The nanobody in this study covered a largely helical surface of the bacteriophage CI repressor, where methionines and aromatic rings lay among charged side chains. Its CDR loops rested against the helices, while its framework reached neighbouring loops of the target. All structures and binding outcomes here were computed, not measured.

Target sequence: MTVDEQKNTEWGLPSRLTFIKGDESTRSFANRIGVKDSSLRSVLKGTRPSIDFVIAVAEGANVSLEWLATGAGRPYGNKPEEKAPKHINRELFDMIAECVERVHSELKVQLSAGGVSATVIDYHDMVFEMASMDAPIEEYASLMPWVEYMVRKEAEYHLLCQQSKD

Starting nanobody: EVQLVESGGGLVQPGGSLRLSCAASGRTSSIFVLGWFRQAPGKGRELVASILVVDDVTYYPDSVEGRFTISRDNAKRMVYLQMNSLRAEDTAVYYCAASLLFLGRRRWDYWGQGTQVTVSS

Backbone model:
Amino acid sequence: MTVDEQKNTEWGLPSRLTFIKGDESTRSFANRIGVKDSSLRSVLKGTRPSIDFVIAVAEGANVSLEWLATGAGRPYGNKPEEKAPKHINRELFDMIAECVERVHSELKVQLSAGGVSATVIDYHDMVFEMASMDAPIEEYASLMPWVEYMVRKEAEYHLLCQQSKD
Amino acid sequence: EVQLVESGGGLVQPGGSLRLSCAASGRTSSIFVLGWFRQAPGKGRELVASILVVDDVTYYPDSVEGRFTISRDNAKRMVYLQMNSLRAEDTAVYYCAASLLFLGRRRWDYWGQGTQVTVSS
Repeated sequence: MTVDEQKNTEWGLPSRLTFIKGDESTRSFANRIGVKDSSLRSVLKGTRPSIDFVIAVAEGANVSLEWLATGAGRPYGNKPEEKAPKHINRELFDMIAECVERVHSELKVQLSAGGVSATVIDYHDMVFEMASMDAPIEEYASLMPWVEYMVRKEAEYHLLCQQSKD
Repeated sequence: EVQLVESGGGLVQPGGSLRLSCAASGRTSSIFVLGWFRQAPGKGRELVASILVVDDVTYYPDSVEGRFTISRDNAKRMVYLQMNSLRAEDTAVYYCAASLLFLGRRRWDYWGQGTQVTVSS
């Protein structure tokens, strides 16, 4: 998946379909998974699909129906059992926000306020899964060097991609 | 699509060693970071090792630092966890996990089925 395709995969069923289609042509993908090309193109443009269409895609592409229909879970494979509901831990959020702000300032990355918030939420969710259940704030703090490195490498990668387009 | 399959778990005595393997298949070129997680009975899931694909920089929590080593063989699309000096508290189901660079929301998106490691005399 290219950087341009990544920018278009942030919402909805069309984005999830684009993800599982990848670089394959729309006609080829439709043929392989057993749906009509015209139906797939219509849904990629935002037309609401029938439930039968969504089921056919999930079965043909061998992806989770739940993920395809709702975005919940993951498209392939199993996930370890996880019963704790996800929530925003305010202290963790604040630690990650400080880290993102510092790294982006150093690298001169400028995102909209919405883009910054999305980045912080994304790393919050990632780190929340890495810590033990009922983790004390000290455990989250010990993960901040890892967060900083990840934020930095991701930002550097994005800057490199921006330069190659110029 | 990325599939991850772990192997190498088993029963081992305290002080012993095990090497876990994770075979990655599918569209693996987008993987940004790989990790090993564990979940012990009655406890939550936790990270025990990670490796960043771009430069192979690794991370370990204090509980396993110096005892566990993550590595990968890019040509074989394999990720390994070498576990040495095993202790009873290392008993858990171990999972290989991946985060992809280009899925919109960043999180641990792909997980293997897990492999049981039991450290017992």

Numbering runs sequentially along each chain and follows no antibody scheme. Each trial mutated the current lead, meaning the best design up to that point.

## Trial 1: Y110->R

Y110, in the binder's CDR3, only grazed the target's R74. When binding was evaluated, Y110->R was predicted to hurt it badly. No reliable complex emerged, and the mutation was dropped. Repulsion between the arginines is plausible, but so light a contact hardly explains the loss.

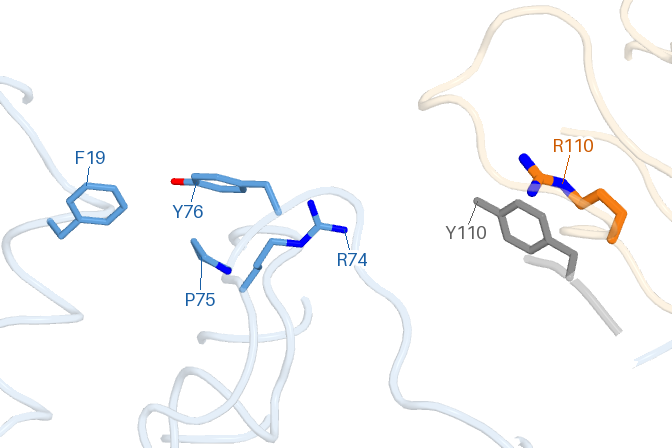
Y110->R near target F19, R74 and Y76, with the old side chain in gray, the new one in orange and target residues in blue. In every panel, a dashed line is a polar contact in that particular model; only those that persist from model to model count as bonds in the text.

## Trial 2: L52->V/L101->Y/R107->N

In CDR2, L52 lay against the target's Y149, M150 and K153. In CDR3, L101 brushed target E154 and R107 brushed target M126. The prediction flagged L52->V/L101->Y/R107->N as an affinity gain, and it became the current lead.

V52 kept only target Y149, Y101 settled against target Y157, and N107 skimmed target M126 and E129. The new aromatic pairing may have helped, but the credit could not be assigned to any one mutation.

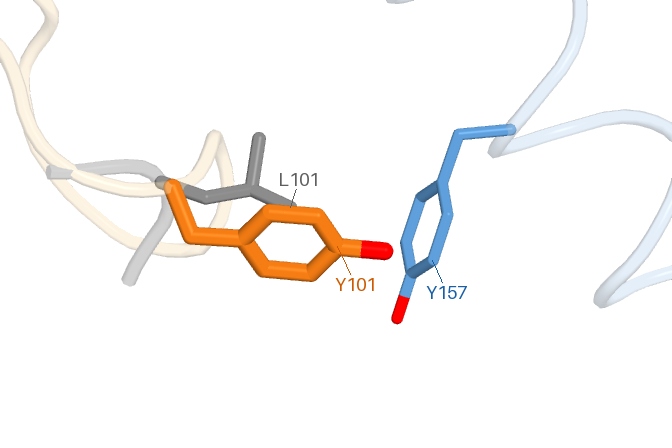
L101->Y beside target Y157.

## Trial 3: Y101->R

Y101->R replaced the ring resting on target Y157 with a flexible, charged chain. Predicted binding deteriorated sharply against the current lead, and the binder could not be placed with confidence. Arginine probably made a poor substitute for contact between rings.

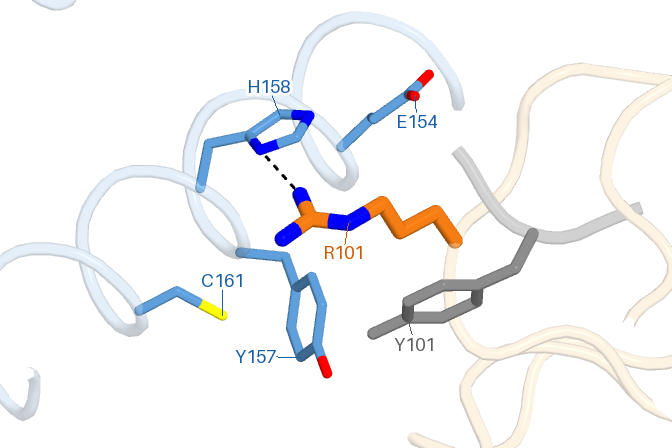
Y101->R with target E154, Y157 and H158.

## Trial 4: Y101->I/L103->I/R106->K

Within CDR3, Y101 touched target Y157 and L103 had no stable partner. R106 lay along target T119, D122 and Y123, with hydrogen bonds to T119 and D122 and salt bridges to D122 and E154. Incorporating Y101->I/L103->I/R106->K was expected to reduce affinity greatly.

No dependable pose remained. Lysine keeps arginine's charge but lacks its broad hydrogen-bonding head, which may have mattered, as may the lost ring.

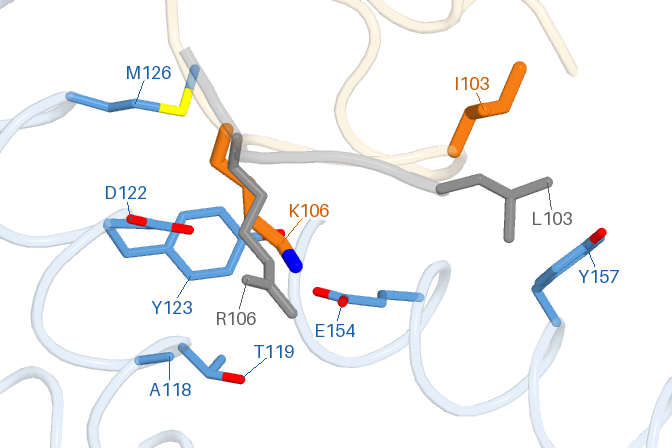
R106->K and L103->I with target T119, D122, Y123 and E154.

## Trial 5: W108->M

W108, in CDR3, nestled against target M126, M130 and W146. With the binder carrying W108->M, its computed affinity fell steeply, and its placement became uncertain. Methionine is also hydrophobic, so this patch likely needed the size and flat shape of tryptophan.

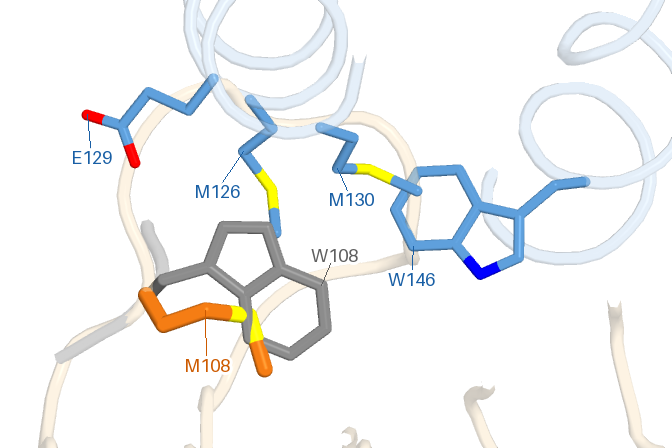
W108->M among target M126, M130 and W146.

## Trial 6: R106->G

R106->G removed the side chain linking target T119, D122, Y123 and E154. On evaluation, it hurt predicted binding.

G106 made only glancing contact with target D122 and M126, and the binder shifted. Its R105 lost a salt bridge to target D122, and its Y59 lost a hydrogen bond to the backbone of target S142. The arginine probably anchored the loop on this acidic patch.

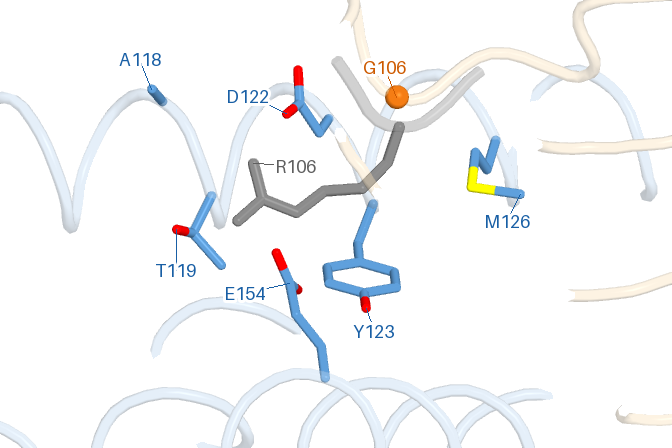
R106->G with target T119, D122, Y123 and E154.

## Trial 7: D55->Y/F102->L/L103->I

D55, in CDR2, formed a hydrogen bond to target Y149 and a salt bridge with target K153. In CDR3, F102 leaned on target E154 and Y157, while L103 had no lasting contact. D55->Y/F102->L/L103->I was flagged for a large predicted affinity loss. Without a trustworthy complex or separate tests, the effects of the lost charge, lost ring and altered branching could not be untangled.

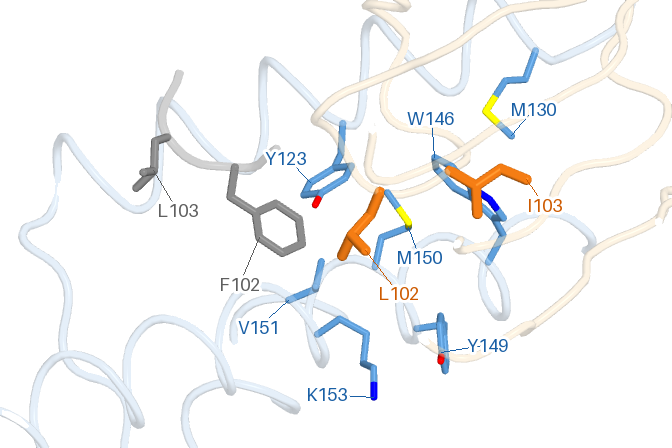
F102->L and L103->I with target Y123, W146, M150 and K153.

## Trial 8: D55->N

D55->N neutralised the binder's partner for target Y149 and K153 while preserving its size. Modelled binding dropped far below that of the current lead, with no convincing pose. Since asparagine can still form hydrogen bonds, the charged carboxylate was probably what mattered.

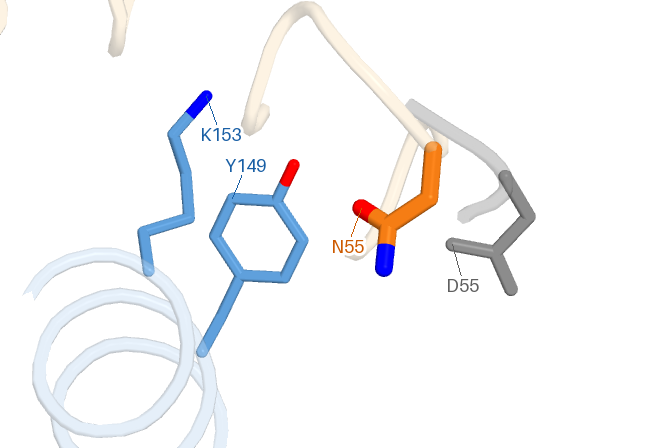
D55->N beside target Y149 and K153.

## Trial 9: Y101->E/L103->P/R106->I

The binder's Y101 met target Y157, L103 lacked a regular partner, and R106 bridged target D122 and E154. Incorporating Y101->E/L103->P/R106->I was predicted to cut affinity severely, and no reliable pose was found. Replacing Y101 or R106 alone had already proved costly, and proline may also have distorted the loop.

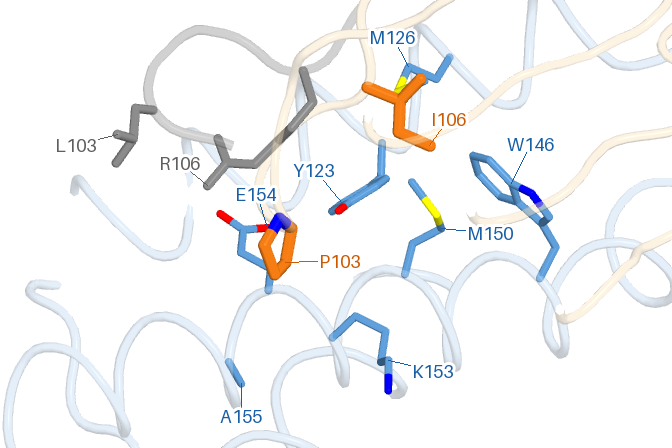
R106->I and L103->P with target Y123, M126, M150 and E154.

## Trial 10: V53->A

V53, in CDR2, had no consistent contact with the target. Once the binder carried V53->A, its predicted affinity rose, and this became the current lead. A53 had no consistent contact either, so the contacts did not explain the gain. A smaller side chain may have let the loop settle more comfortably.

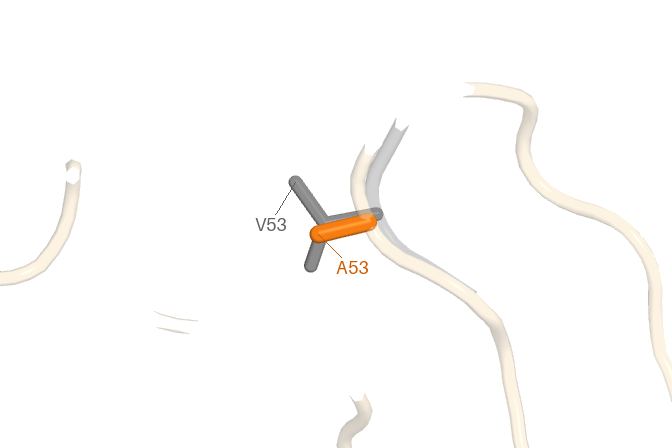
V53->A, with no target residue close enough to be drawn.

## Trial 11: Y101->R

Y101->R was tried again, now alongside A53, with the tyrosine still against target Y157. The evaluation predicted weaker binding. R101 did reach Y157, but the binder moved on the target. Merely touching that residue was apparently less useful than offering it an aromatic ring.

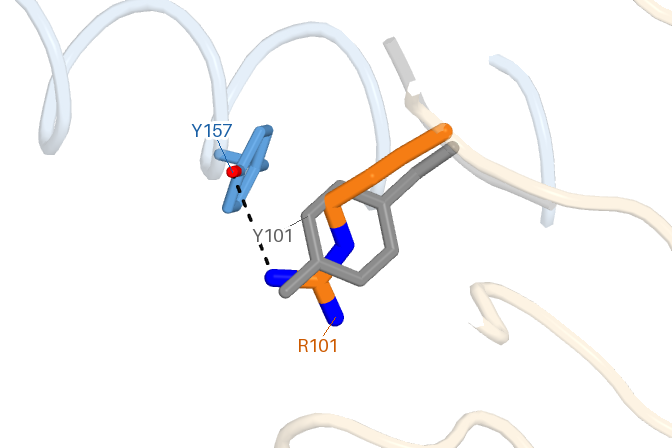
Y101->R beside target Y157.

## Trial 12: V52->L/L103->G/N107->R

The binder's V52 touched target Y149, L103 had no stable contact, and N107 brushed target M126 and E129. The prediction flagged an affinity loss for V52->L/L103->G/N107->R.

L52 spread across target W146, Y149 and M150, and R107 gained a salt bridge to target D125 but sat near the target's positive K86. G103 remained unengaged. Repulsion or a floppier loop may have outweighed the added contacts.

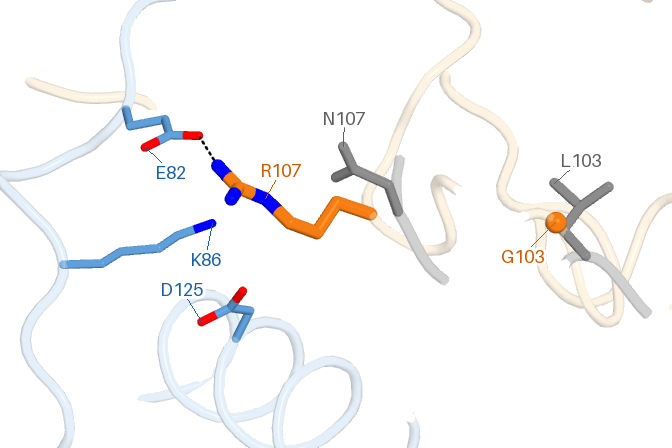
N107->R and L103->G with target E82, K86 and D125.

## Trial 13: L100->W

L100->W enlarged a CDR3 residue with no persistent target contact. Computed binding deteriorated greatly relative to the current lead, although W100 now pressed against target F19. That contact did not explain the loss; perhaps the loop accommodated the bulk poorly.

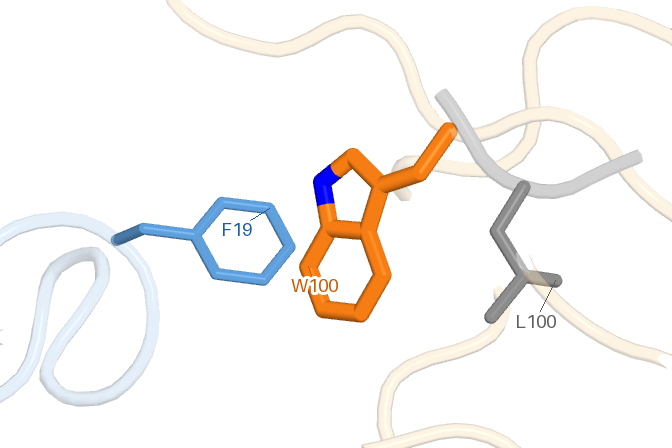
L100->W beside target F19.

## Trial 14: S30->I

S30, in CDR1, had no regular partner on the target. Incorporating S30->I was expected to lower affinity sharply, and the binder's position became uncertain. The contacts offered no explanation, though a branched hydrophobic residue might have altered the loop's shape.

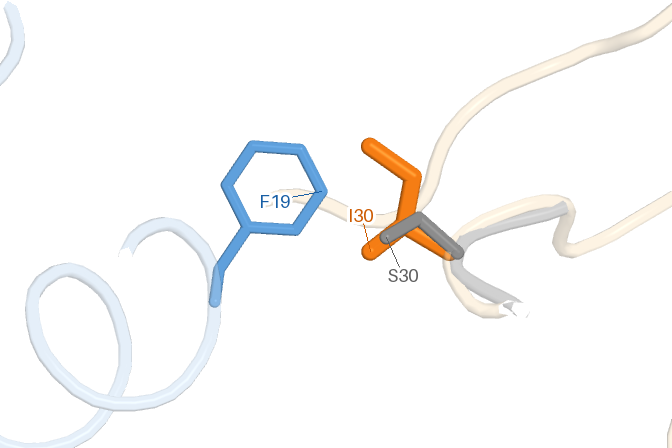
S30->I with target F19.

## Trial 15: V52->F

The binder's V52 rested on target Y149 alone. With V52->F in place, predicted affinity rose, and the variant became the current lead.

F52 covered target W146, Y149 and M150, although the binder's R105 lost its salt bridge to target D122. A broad ring likely suited this patch of aromatics and methionine. Leucine had reached the same residues in trial 12, but the accompanying mutations prevented a clean comparison.

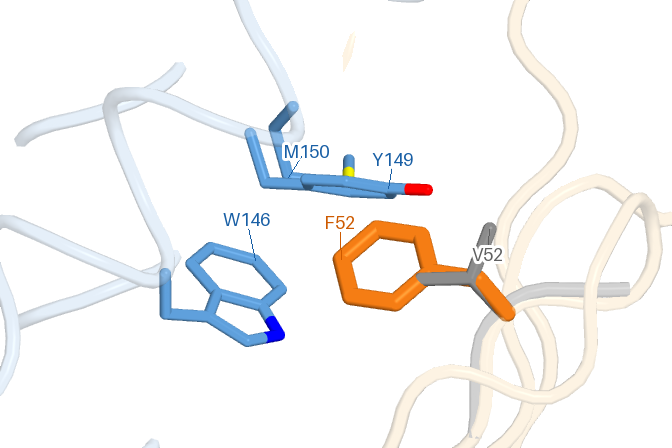
V52->F among target W146, Y149 and M150.

## Trial 16: V57->S

V57, in CDR2, also lay against target Y149. When V57->S was evaluated, modelled binding suffered heavily, and no credible complex emerged. A small polar serine probably could not replace valine's nonpolar contact with the ring.

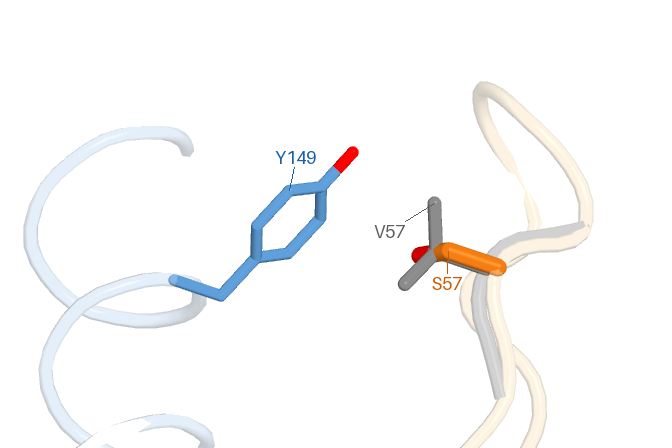
V57->S beside target Y149.

## Trial 17: F32->G/F52->M/Y101->K

F32, in CDR1, touched target M150 and K153. F52 covered target W146, Y149 and M150, and Y101 met target E154 and Y157. F32->G/F52->M/Y101->K was flagged for a large loss of predicted affinity and gave no dependable pose. Taking a ring from each CDR probably removed too much packing, though no single mutation could be blamed.

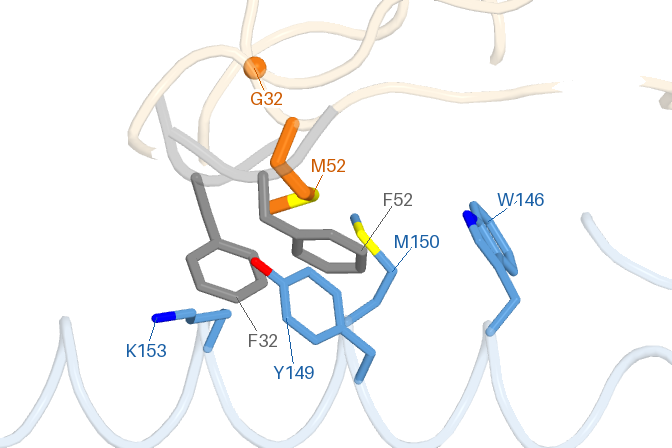
F52->M and F32->G with target W146, Y149, M150 and K153.

## The resulting design

The best design came from trial 15 and carried L52->F/V53->A/L101->Y/R107->N relative to the start. Its predicted binding was far better than the starting nanobody's, with moderate confidence in the modelled interface.

Final nanobody: EVQLVESGGGLVQPGGSLRLSCAASGRTSSIFVLGWFRQAPGKGRELVASIFAVDDVTYYPDSVEGRFTISRDNAKRMVYLQMNSLRAEDTAVYYCAASLYFLGRRNWDYWGQGTQVTVSS

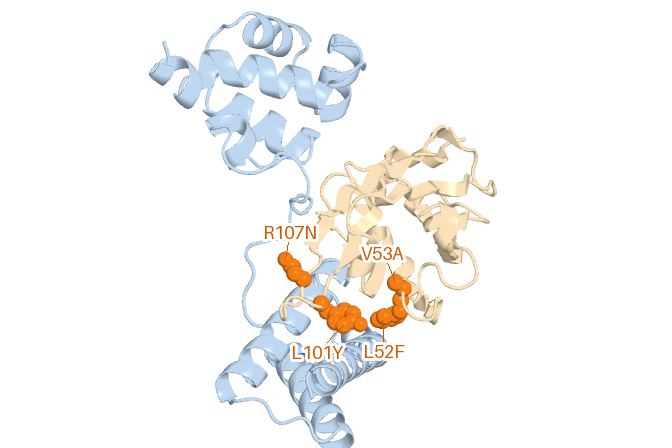
The whole final complex, with the target in pale blue, the binder in pale orange and side chains that differ from the start as orange spheres.

## What this target wanted

The predictions favored aromatic side chains on the target's helices: binder F52 against W146, Y149 and M150, binder W108 against M126, M130 and W146, and binder Y101 against Y157. Beside target Y149, they preferred the binder's nonpolar V57 to serine. The binder's F32 and F102 added further rings, and its framework F37 and L47 met target M130, but none of these was tested alone.

They also favored specific charges. Binder R106 spanned target D122 and E154, and aspartate far outperformed asparagine at binder position 55. In the final model, D55 kept its hydrogen bond to target Y149 but not its salt bridge to K153, so its value may have gone beyond that ion pair.

Away from direct contact, the predictions preferred alanine at binder position 53 and disfavored extra bulk at 30 and 100. They also argued against arginine at binder positions 101 and 110, against stripping away interface rings or anchoring charges, and against assuming that an added contact meant a better design.